Designing an antibody Fv against a ThiS family protein

The target was a ThiS family protein: MAKLRLLKTGHGDLCLAEWDKDRPETITDAAAAFAEHFTPGRLAFRLDGPGQTRPIRAFDATAPEILLVPAIQGG

The starting Fv, with heavy (H:) and light (L:) chains each numbered sequentially, was: VH: EVQLVESGGGLVQPGGSLRLSCAASGFTFSSAYMHWVRQAPGKGLEWVASIDTSDGSTSYADSVKGRFTISADTSKNTAYLQMNSLRAEDTAVYYCARDTESDGLDDYLGSGGIILYWGQGTLVTVSS VL: DIQMTQSPSSLSASVGDRVTITCRASQSIAYSLAWYQQKPGKAPKLLIYSAFLLLSGVPSRFSGSRSGTDFTLTISSLQPEDFATYYCQQSSSGPLTFGQGTKVEIK

This is the structural model for those sequences.
Amino acid sequence: MAKLRLLKTGHGDLCLAEWDKDRPETITDAAAAFAEHFTPGRLAFRLDGPGQTRPIRAFDATAPEILLVPAIQGG
Amino acid sequence: EVQLVESGGGLVQPGGSLRLSCAASGFTFSSAYMHWVRQAPGKGLEWVASIDTSDGSTSYADSVKGRFTISADTSKNTAYLQMNSLRAEDTAVYYCARDTESDGLDDYLGSGGIILYWGQGTLVTVSS
Amino acid sequence: DIQMTQSPSSLSASVGDRVTITCRASQSIAYSLAWYQQKPGKAPKLLIYSAFLLLSGVPSRFSGSRSGTDFTLTISSLQPEDFATYYCQQSSSGPLTFGQGTKVEIK
Repeated sequence: MAKLRLLKTGHGDLCLAEWDKDRPETITDAAAAFAEHFTPGRLAFRLDGPGQTRPIRAFDATAPEILLVPAIQGG
Repeated sequence: EVQLVESGGGLVQPGGSLRLSCAASGFTFSSAYMHWVRQAPGKGLEWVASIDTSDGSTSYADSVKGRFTISADTSKNTAYLQMNSLRAEDTAVYYCARDTESDGLDDYLGSGGIILYWGQGTLVTVSS
Repeated sequence: DIQMTQSPSSLSASVGDRVTITCRASQSIAYSLAWYQQKPGKAPKLLIYSAFLLLSGVPSRFSGSRSGTDFTLTISSLQPEDFATYYCQQSSSGPLTFGQGTKVEIK
């Protein structure tokens, strides 16, 4: 099962959805969760293993893990 | 321009009390997550306490539970750390800090534990 | 409570060296890890959040990575302004906890 995670301020990581690339209803639900939470001010990354992070702009059902994080601006 | 200015540090005897203040500006203080973090001379950083100013909920490190109280006065944009029953090991620079928050549309404003804004600290010395 | 074990406690390096600092969490913290830089007499400064994301304005010679509960901060080519103490910090659960720090000194 692939995972969609959100780094939520105040609570660490949240698992927003899981999907099985072979079960279309799970993909549809995960894509909806991604669209709901990929808001302005957030970044999205697919995570393929240690040191293997790649920015994405849309839901990618082939990713083993997707992380949504805040885009924090330094002073 | 976020600013955090600590005050109230000083020399105090063991068993004594001291109240630290953190005057905040440049952000909406009434919905912020504030921290106190301390650093003993020559030592590392230690989280002390946090407050969610929106609902007043607090948390404390075990080393200070029952002795320290964090509070906030949103009418004055000020956080406080009341320190009682002070011990020599409480000697440290005390930093006021503000957690960052997502600029997204989440309906929760709380601690992600990502501390972007720090004051310059106020020194508390507990010595006989 | 989640303990953060940071290593080494100190290291000596020359300008231009590659420096690696490690931090291990006592349990899973996923990507809820930050790295801070602190110079003497100054407040800490956030460098990296979410284990690998550089704060804007932080030089690209800094990078962070995660392998399970092991996290690294790497400075690819050390500069004079990088001599400082570095702290990791977890925010996954319980009280926020810091590593004990790594002092990077001039060799």

Every structure and outcome described here was predicted by computation rather than measured.

The first trial changed H:aspartate 106 to glutamine, H:serine 111 to alanine, H:glycine 113 to asparagine and L:leucine 55 to asparagine. It scored below the starting design, which remained the working design. H:Asp106 had formed a salt bridge with target Arg42, and L:Leu55 had rested against the target's Ile72 to Gly74 tail. Removing that charge and nonpolar cover may have hurt, but the variant could not be placed reliably.

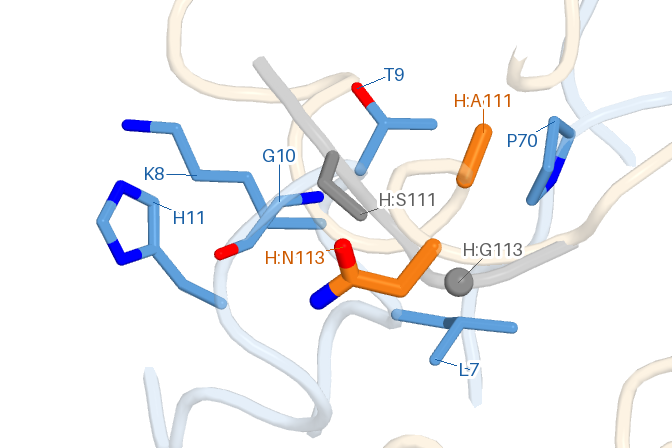
H:Ala111 and H:Asn113 overlaid on the earlier pose near target Thr9, Gly10 and His11, with old side chains gray, new ones orange and target residues blue. These views use one predicted model apiece and draw its polar contacts as dashes; the text counts only contacts that most of the models share.

Swapping L:tyrosine 31 to isoleucine came out behind in the prediction. This CDR-L1 ring had lain against target Leu47 and Leu67, which a shorter, branched side chain might cover poorly. No dependable pose emerged.

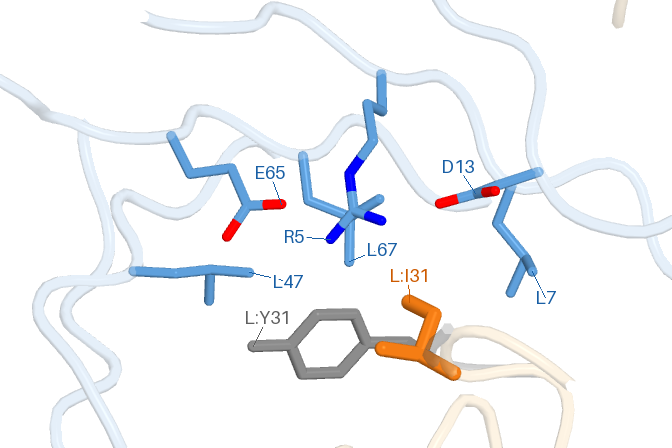
L:tyrosine 31 to isoleucine, near target Leu47 and Leu67.

H:serine 111 to alanine and L:leucine 55 to asparagine, taken together, scored below the working design. The pose was uncertain. H:Ser111 had bonded to target Gly10 through its backbone, which alanine retains, so the polar replacement at L:55 was the likelier cause.

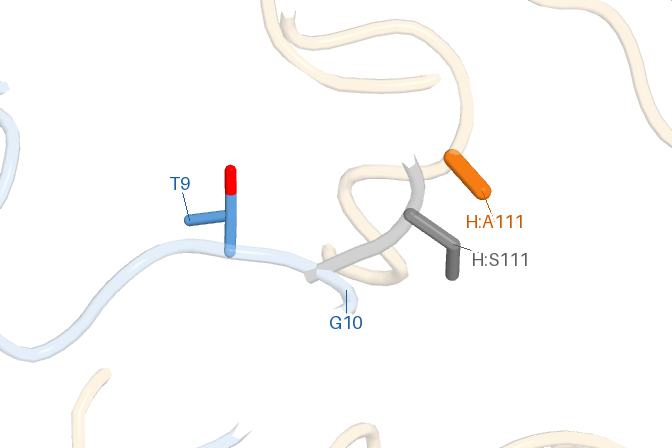
H:serine 111 to alanine, near target Thr9 and Gly10.

The next trial combined H:serine 102 to threonine, H:tyrosine 108 to glutamine, L:tyrosine 49 to arginine and L:serine 91 to tyrosine, and came out behind. Framework residue L:Tyr49 had contacted target Ile72 and hydrogen-bonded to the nearby backbone. Without a trustworthy pose, no single swap could be blamed.

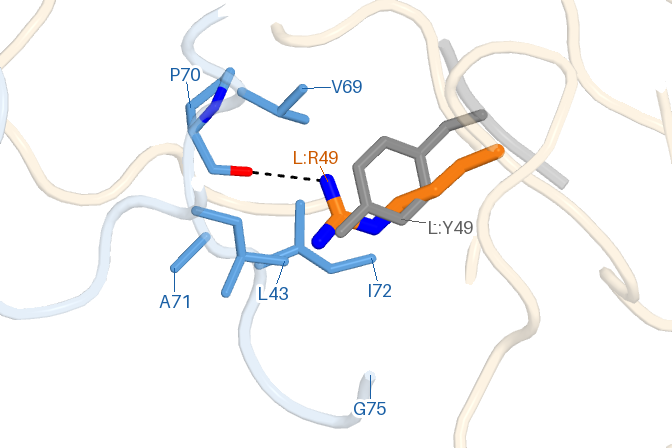
L:tyrosine 49 to arginine, near target Pro70 and Ile72.

Changing H:tyrosine 108 to histidine, H:serine 111 to glycine, H:leucine 116 to threonine and L:phenylalanine 52 to tyrosine scored below the working design. L:Phe52 in CDR-L2 had occupied a largely hydrophobic patch of target Phe45, Leu47, Thr53 and Leu67. A hydroxyl might fit poorly there, though the placement was too uncertain to tell.

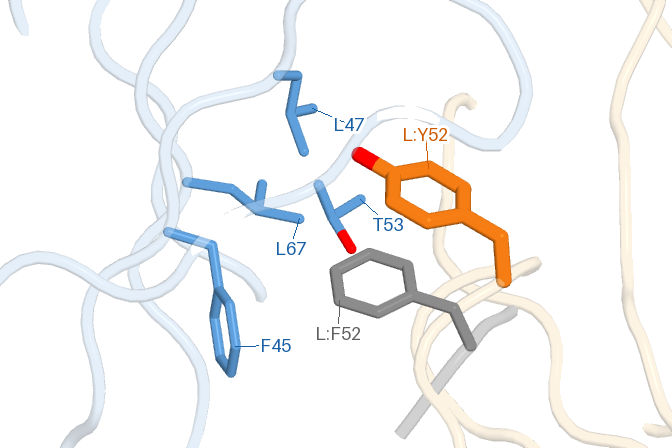
L:phenylalanine 52 to tyrosine, near target Phe45, Leu47 and Leu67.

A trial of H:tyrosine 108 to asparagine with L:alanine 30 to tyrosine came out far ahead, and both swaps entered the working design. L:Ala30 had touched only target Asp13. The tyrosine spread across target Arg5, Leu7, Asp13 and Leu67 and hydrogen-bonded to Glu65, plausibly because a ring with a polar tip suits this mixed surface. The pose shifted, L:Tyr31 reached target Leu7, and H:108 lost its steady contact with target His11.

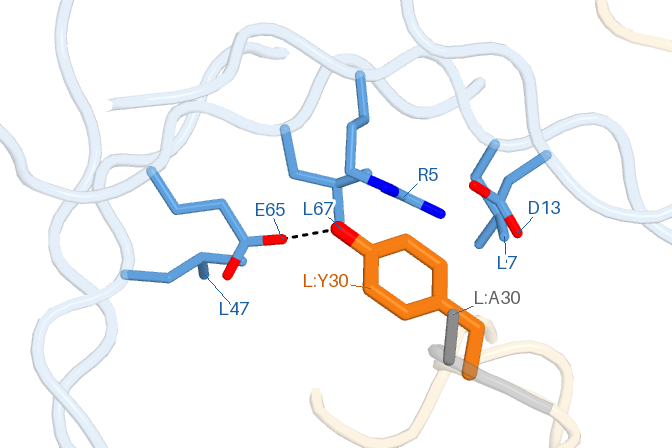
L:alanine 30 to tyrosine, near target Arg5, Leu7 and Glu65.

The swap of L:leucine 96 to glycine scored above the working design and was kept. Neither residue made steady target contact from this CDR-L3 position. Elsewhere H:Leu116 settled against target Gly74, while contacts with target Pro70 and Gln73 were lost. These changes did not clearly explain the gain.

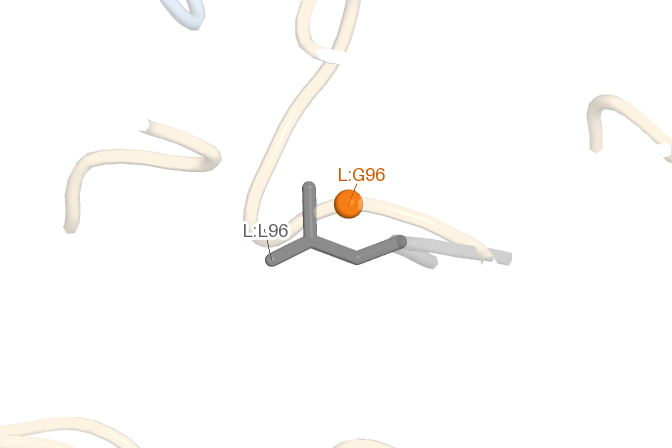
L:leucine 96 to glycine, with no target residue close enough to draw.

Together, H:asparagine 108 to tyrosine, H:isoleucine 114 to valine, H:leucine 116 to alanine and L:tyrosine 30 to glycine came out far behind. The last three trimmed side chains that had touched the target, including H:Ile114 against Thr9 and Ile72. Lost packing was a plausible cause, although no reliable pose was found.

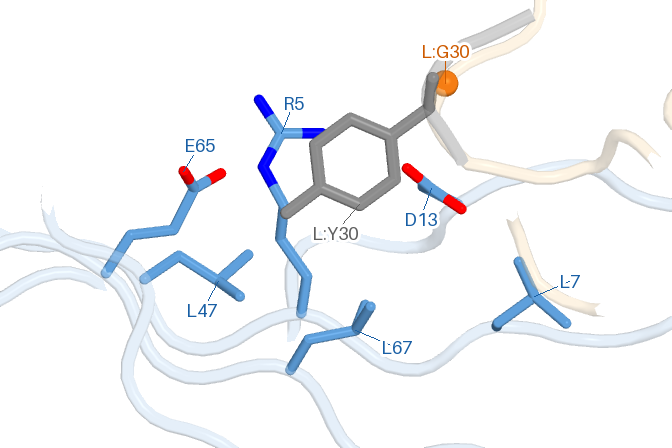
L:tyrosine 30 to glycine, near target Arg5, Leu7 and Leu67.

With H:leucine 109 to phenylalanine, H:serine 111 to tyrosine, L:leucine 53 to isoleucine and L:serine 92 to aspartate, the Fv scored above the working design, and all four were carried forward. In CDR-H3, H:Phe109 now lay against target Lys8 and H:Tyr111 made a backbone hydrogen bond to target His11, where both predecessors had only grazed the target. L:Ile53 added target Leu43 to its hydrophobic neighbors Phe45 and Val69. L:Asp92 kept its backbone bonds but brought negative charge near target Asp13, so not every swap necessarily helped.

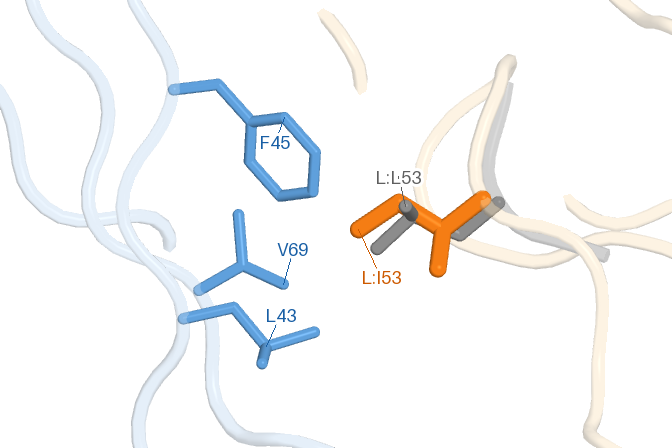
L:leucine 53 to isoleucine, near target Leu43, Phe45 and Val69.

Swapping H:aspartate 103 to serine, L:tyrosine 49 to phenylalanine, L:serine 91 to tyrosine and L:glycine 94 to isoleucine came out behind. H:103 lost its salt bridge to target Arg42, L:49 its hydrogen bond to the target Ile72 backbone, and L:94 its backbone bond to target Gly10. These polar losses apparently outweighed new packing, such as L:Tyr91 on target Thr9.

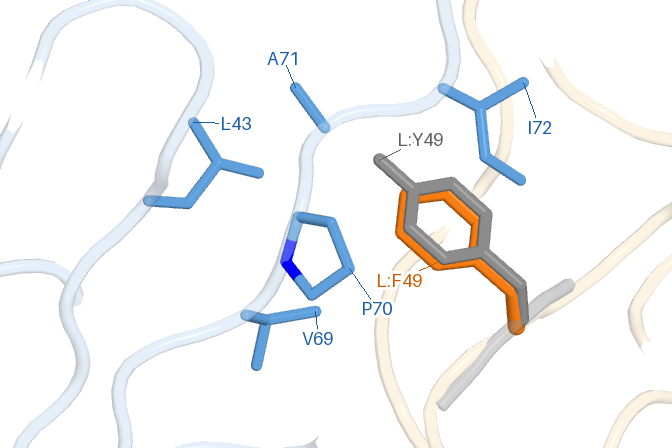
L:tyrosine 49 to phenylalanine, near target Val69 and Ile72.

H:phenylalanine 109 to isoleucine scored about level with the working design and was not adopted. Both side chains leaned on target Lys8, suggesting that an aromatic ring was not essential there.

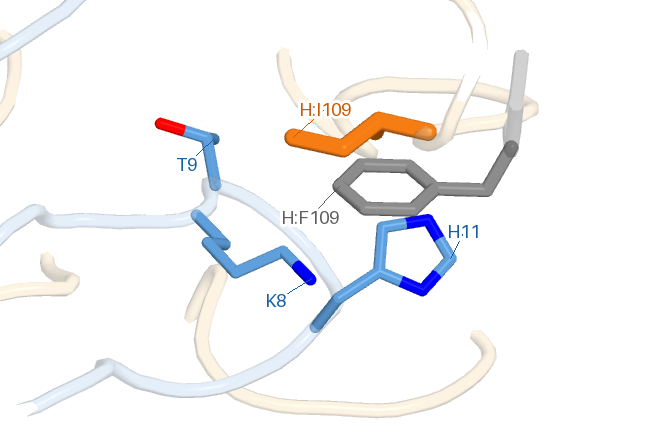
H:phenylalanine 109 to isoleucine, near target Lys8.

The combination of H:tyrosine 111 to phenylalanine, H:leucine 116 to alanine, L:tyrosine 49 to glutamate and L:serine 50 to asparagine scored far below the working design. The hydrogen bonds from H:111 to target His11 and L:49 to target Ile72 vanished, as did packing on target Gly74. L:Asn50 reached target Leu7, which seemingly could not offset a looser hold on the tail.

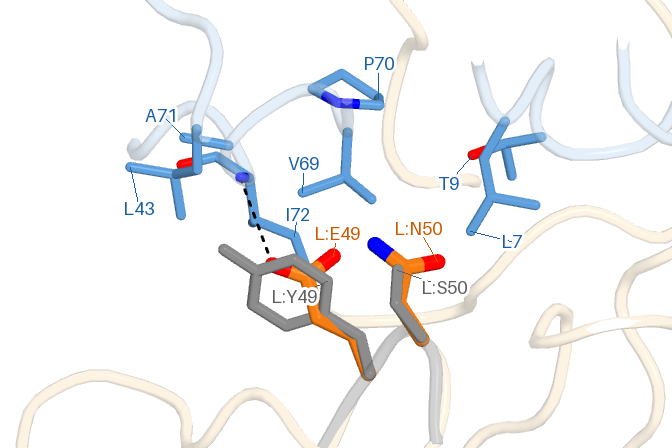
L:tyrosine 49 to glutamate and L:serine 50 to asparagine, near target Leu7 and Ile72.

Another trial changed H:aspartate 107 to phenylalanine, H:leucine 116 to glycine, L:leucine 55 to asparagine and L:aspartate 92 to arginine. It came out far behind. L:Arg92 gained a salt bridge to target Asp13, and H:Phe107 met target Lys8 and Leu14. However, both leucines' contacts with target Gly74 disappeared and L:Asn55 only brushed target Ile72, suggesting that nonpolar cover of the tail mattered more.

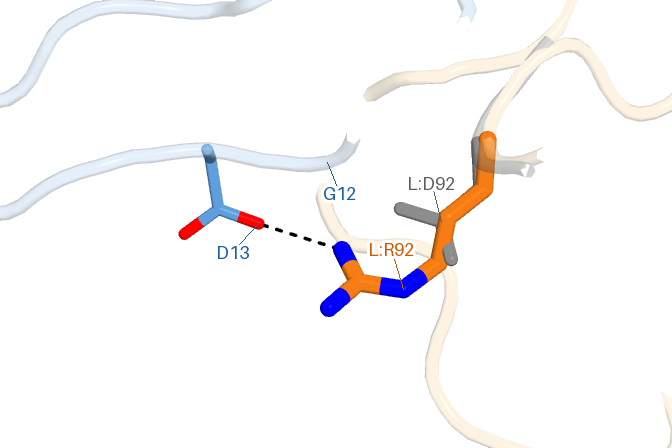
L:aspartate 92 to arginine, near target Gly12 and Asp13.

Pairing L:tyrosine 30 to aspartate with L:isoleucine 53 to leucine scored far below the working design. L:Asp30 formed a salt bridge with target Arg5, but sat near the like charge of target Asp13 and no longer reached Leu7, Glu65 or Leu67. L:Leu53 lost touch with target Leu43.

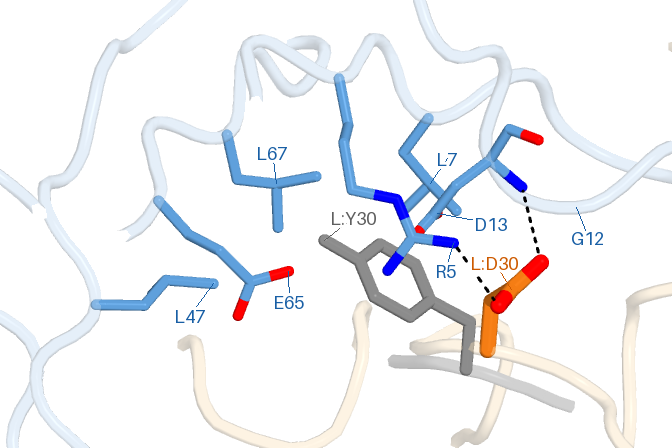
L:tyrosine 30 to aspartate, near target Arg5, Asp13 and Leu67.

On its own, L:tyrosine 30 to aspartate came out far behind, so this swap sufficed for a large loss. The ring's contacts again gave way to an Arg5 salt bridge on the target, and the effect spread: H:Asp103 lost its salt bridge to target Arg42, and H:Tyr111 its bond to target His11.

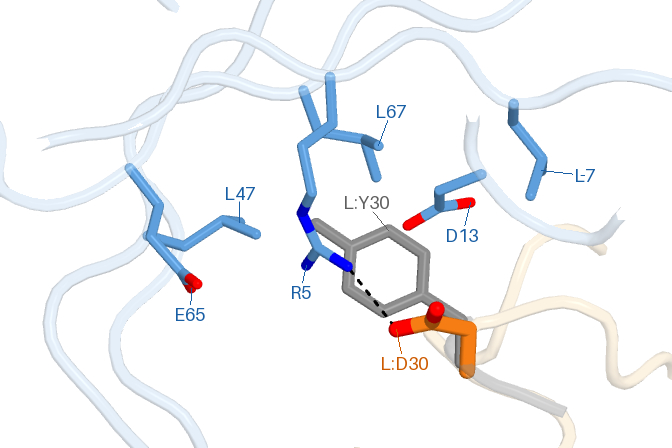
L:tyrosine 30 to aspartate, near target Arg5, Leu7 and Asp13.

L:tyrosine 30 to asparagine scored far below the working design. The neutral amide hydrogen-bonded to target Arg5 and Asp13 but missed Leu7, Glu65 and Leu67. Charge repulsion therefore could not be the whole explanation at this position, and the lost reach of tyrosine fitted both replacements better.

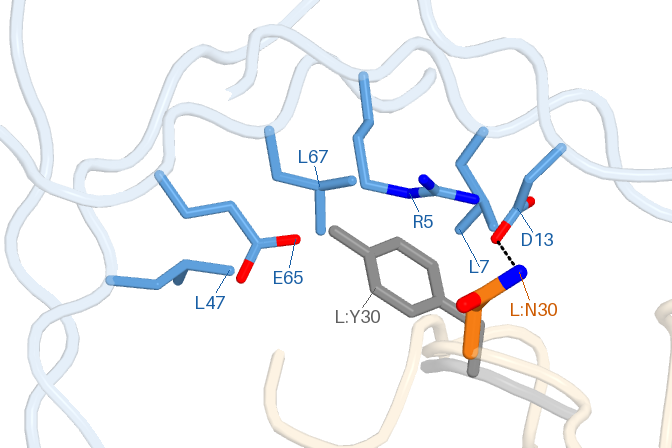
L:tyrosine 30 to asparagine, near target Arg5 and Asp13.

The best design overall carried H:Asn108, H:Phe109, H:Tyr111, L:Tyr30, L:Ile53, L:Asp92 and L:Gly96. It scored far above the start, with a confidently predicted interface.

Its sequence was: VH: EVQLVESGGGLVQPGGSLRLSCAASGFTFSSAYMHWVRQAPGKGLEWVASIDTSDGSTSYADSVKGRFTISADTSKNTAYLQMNSLRAEDTAVYYCARDTESDGLDDNFGYGGIILYWGQGTLVTVSS VL: DIQMTQSPSSLSASVGDRVTITCRASQSIYYSLAWYQQKPGKAPKLLIYSAFILLSGVPSRFSGSRSGTDFTLTISSLQPEDFATYYCQQSDSGPGTFGQGTKVEIK

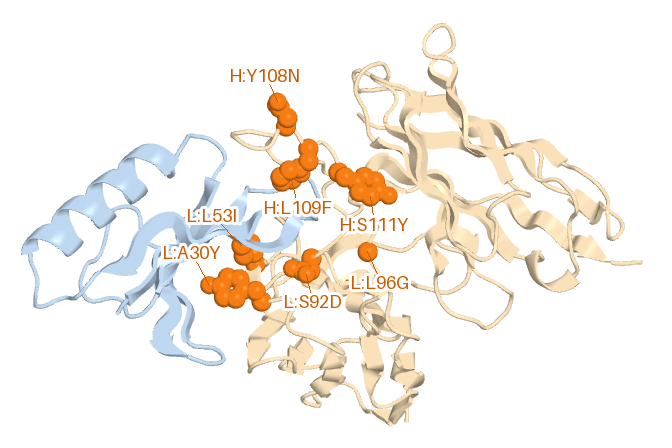
The final complex, with the target pale blue, the binder pale orange and side chains that differ from the start as orange spheres.

The predictions favored large side chains across the target's strands. The clearest evidence was for tyrosine at L:30, spanning target Arg5, Leu7, Glu65 and Leu67, with L:Tyr31 beside it. L:Phe52 and L:Ile53 covered the hydrophobic patch around target Phe45.

Grouped swaps suggested that the target's tail, around Ile72 and Gly74, preferred nonpolar bulk at H:114, H:116 and L:55, plus a hydrogen-bonding tyrosine at L:49. They also supported an acidic H:103 opposite target Arg42 and backbone bonds from CDR-H3 and CDR-L3 to the target's Gly10 to Gly12 turn. H:109 accepted phenylalanine or isoleucine.

The predictions disfavored small polar residues at L:30, stripping hydrophobic cover from the tail, and giving up broad packing in exchange for a new salt bridge.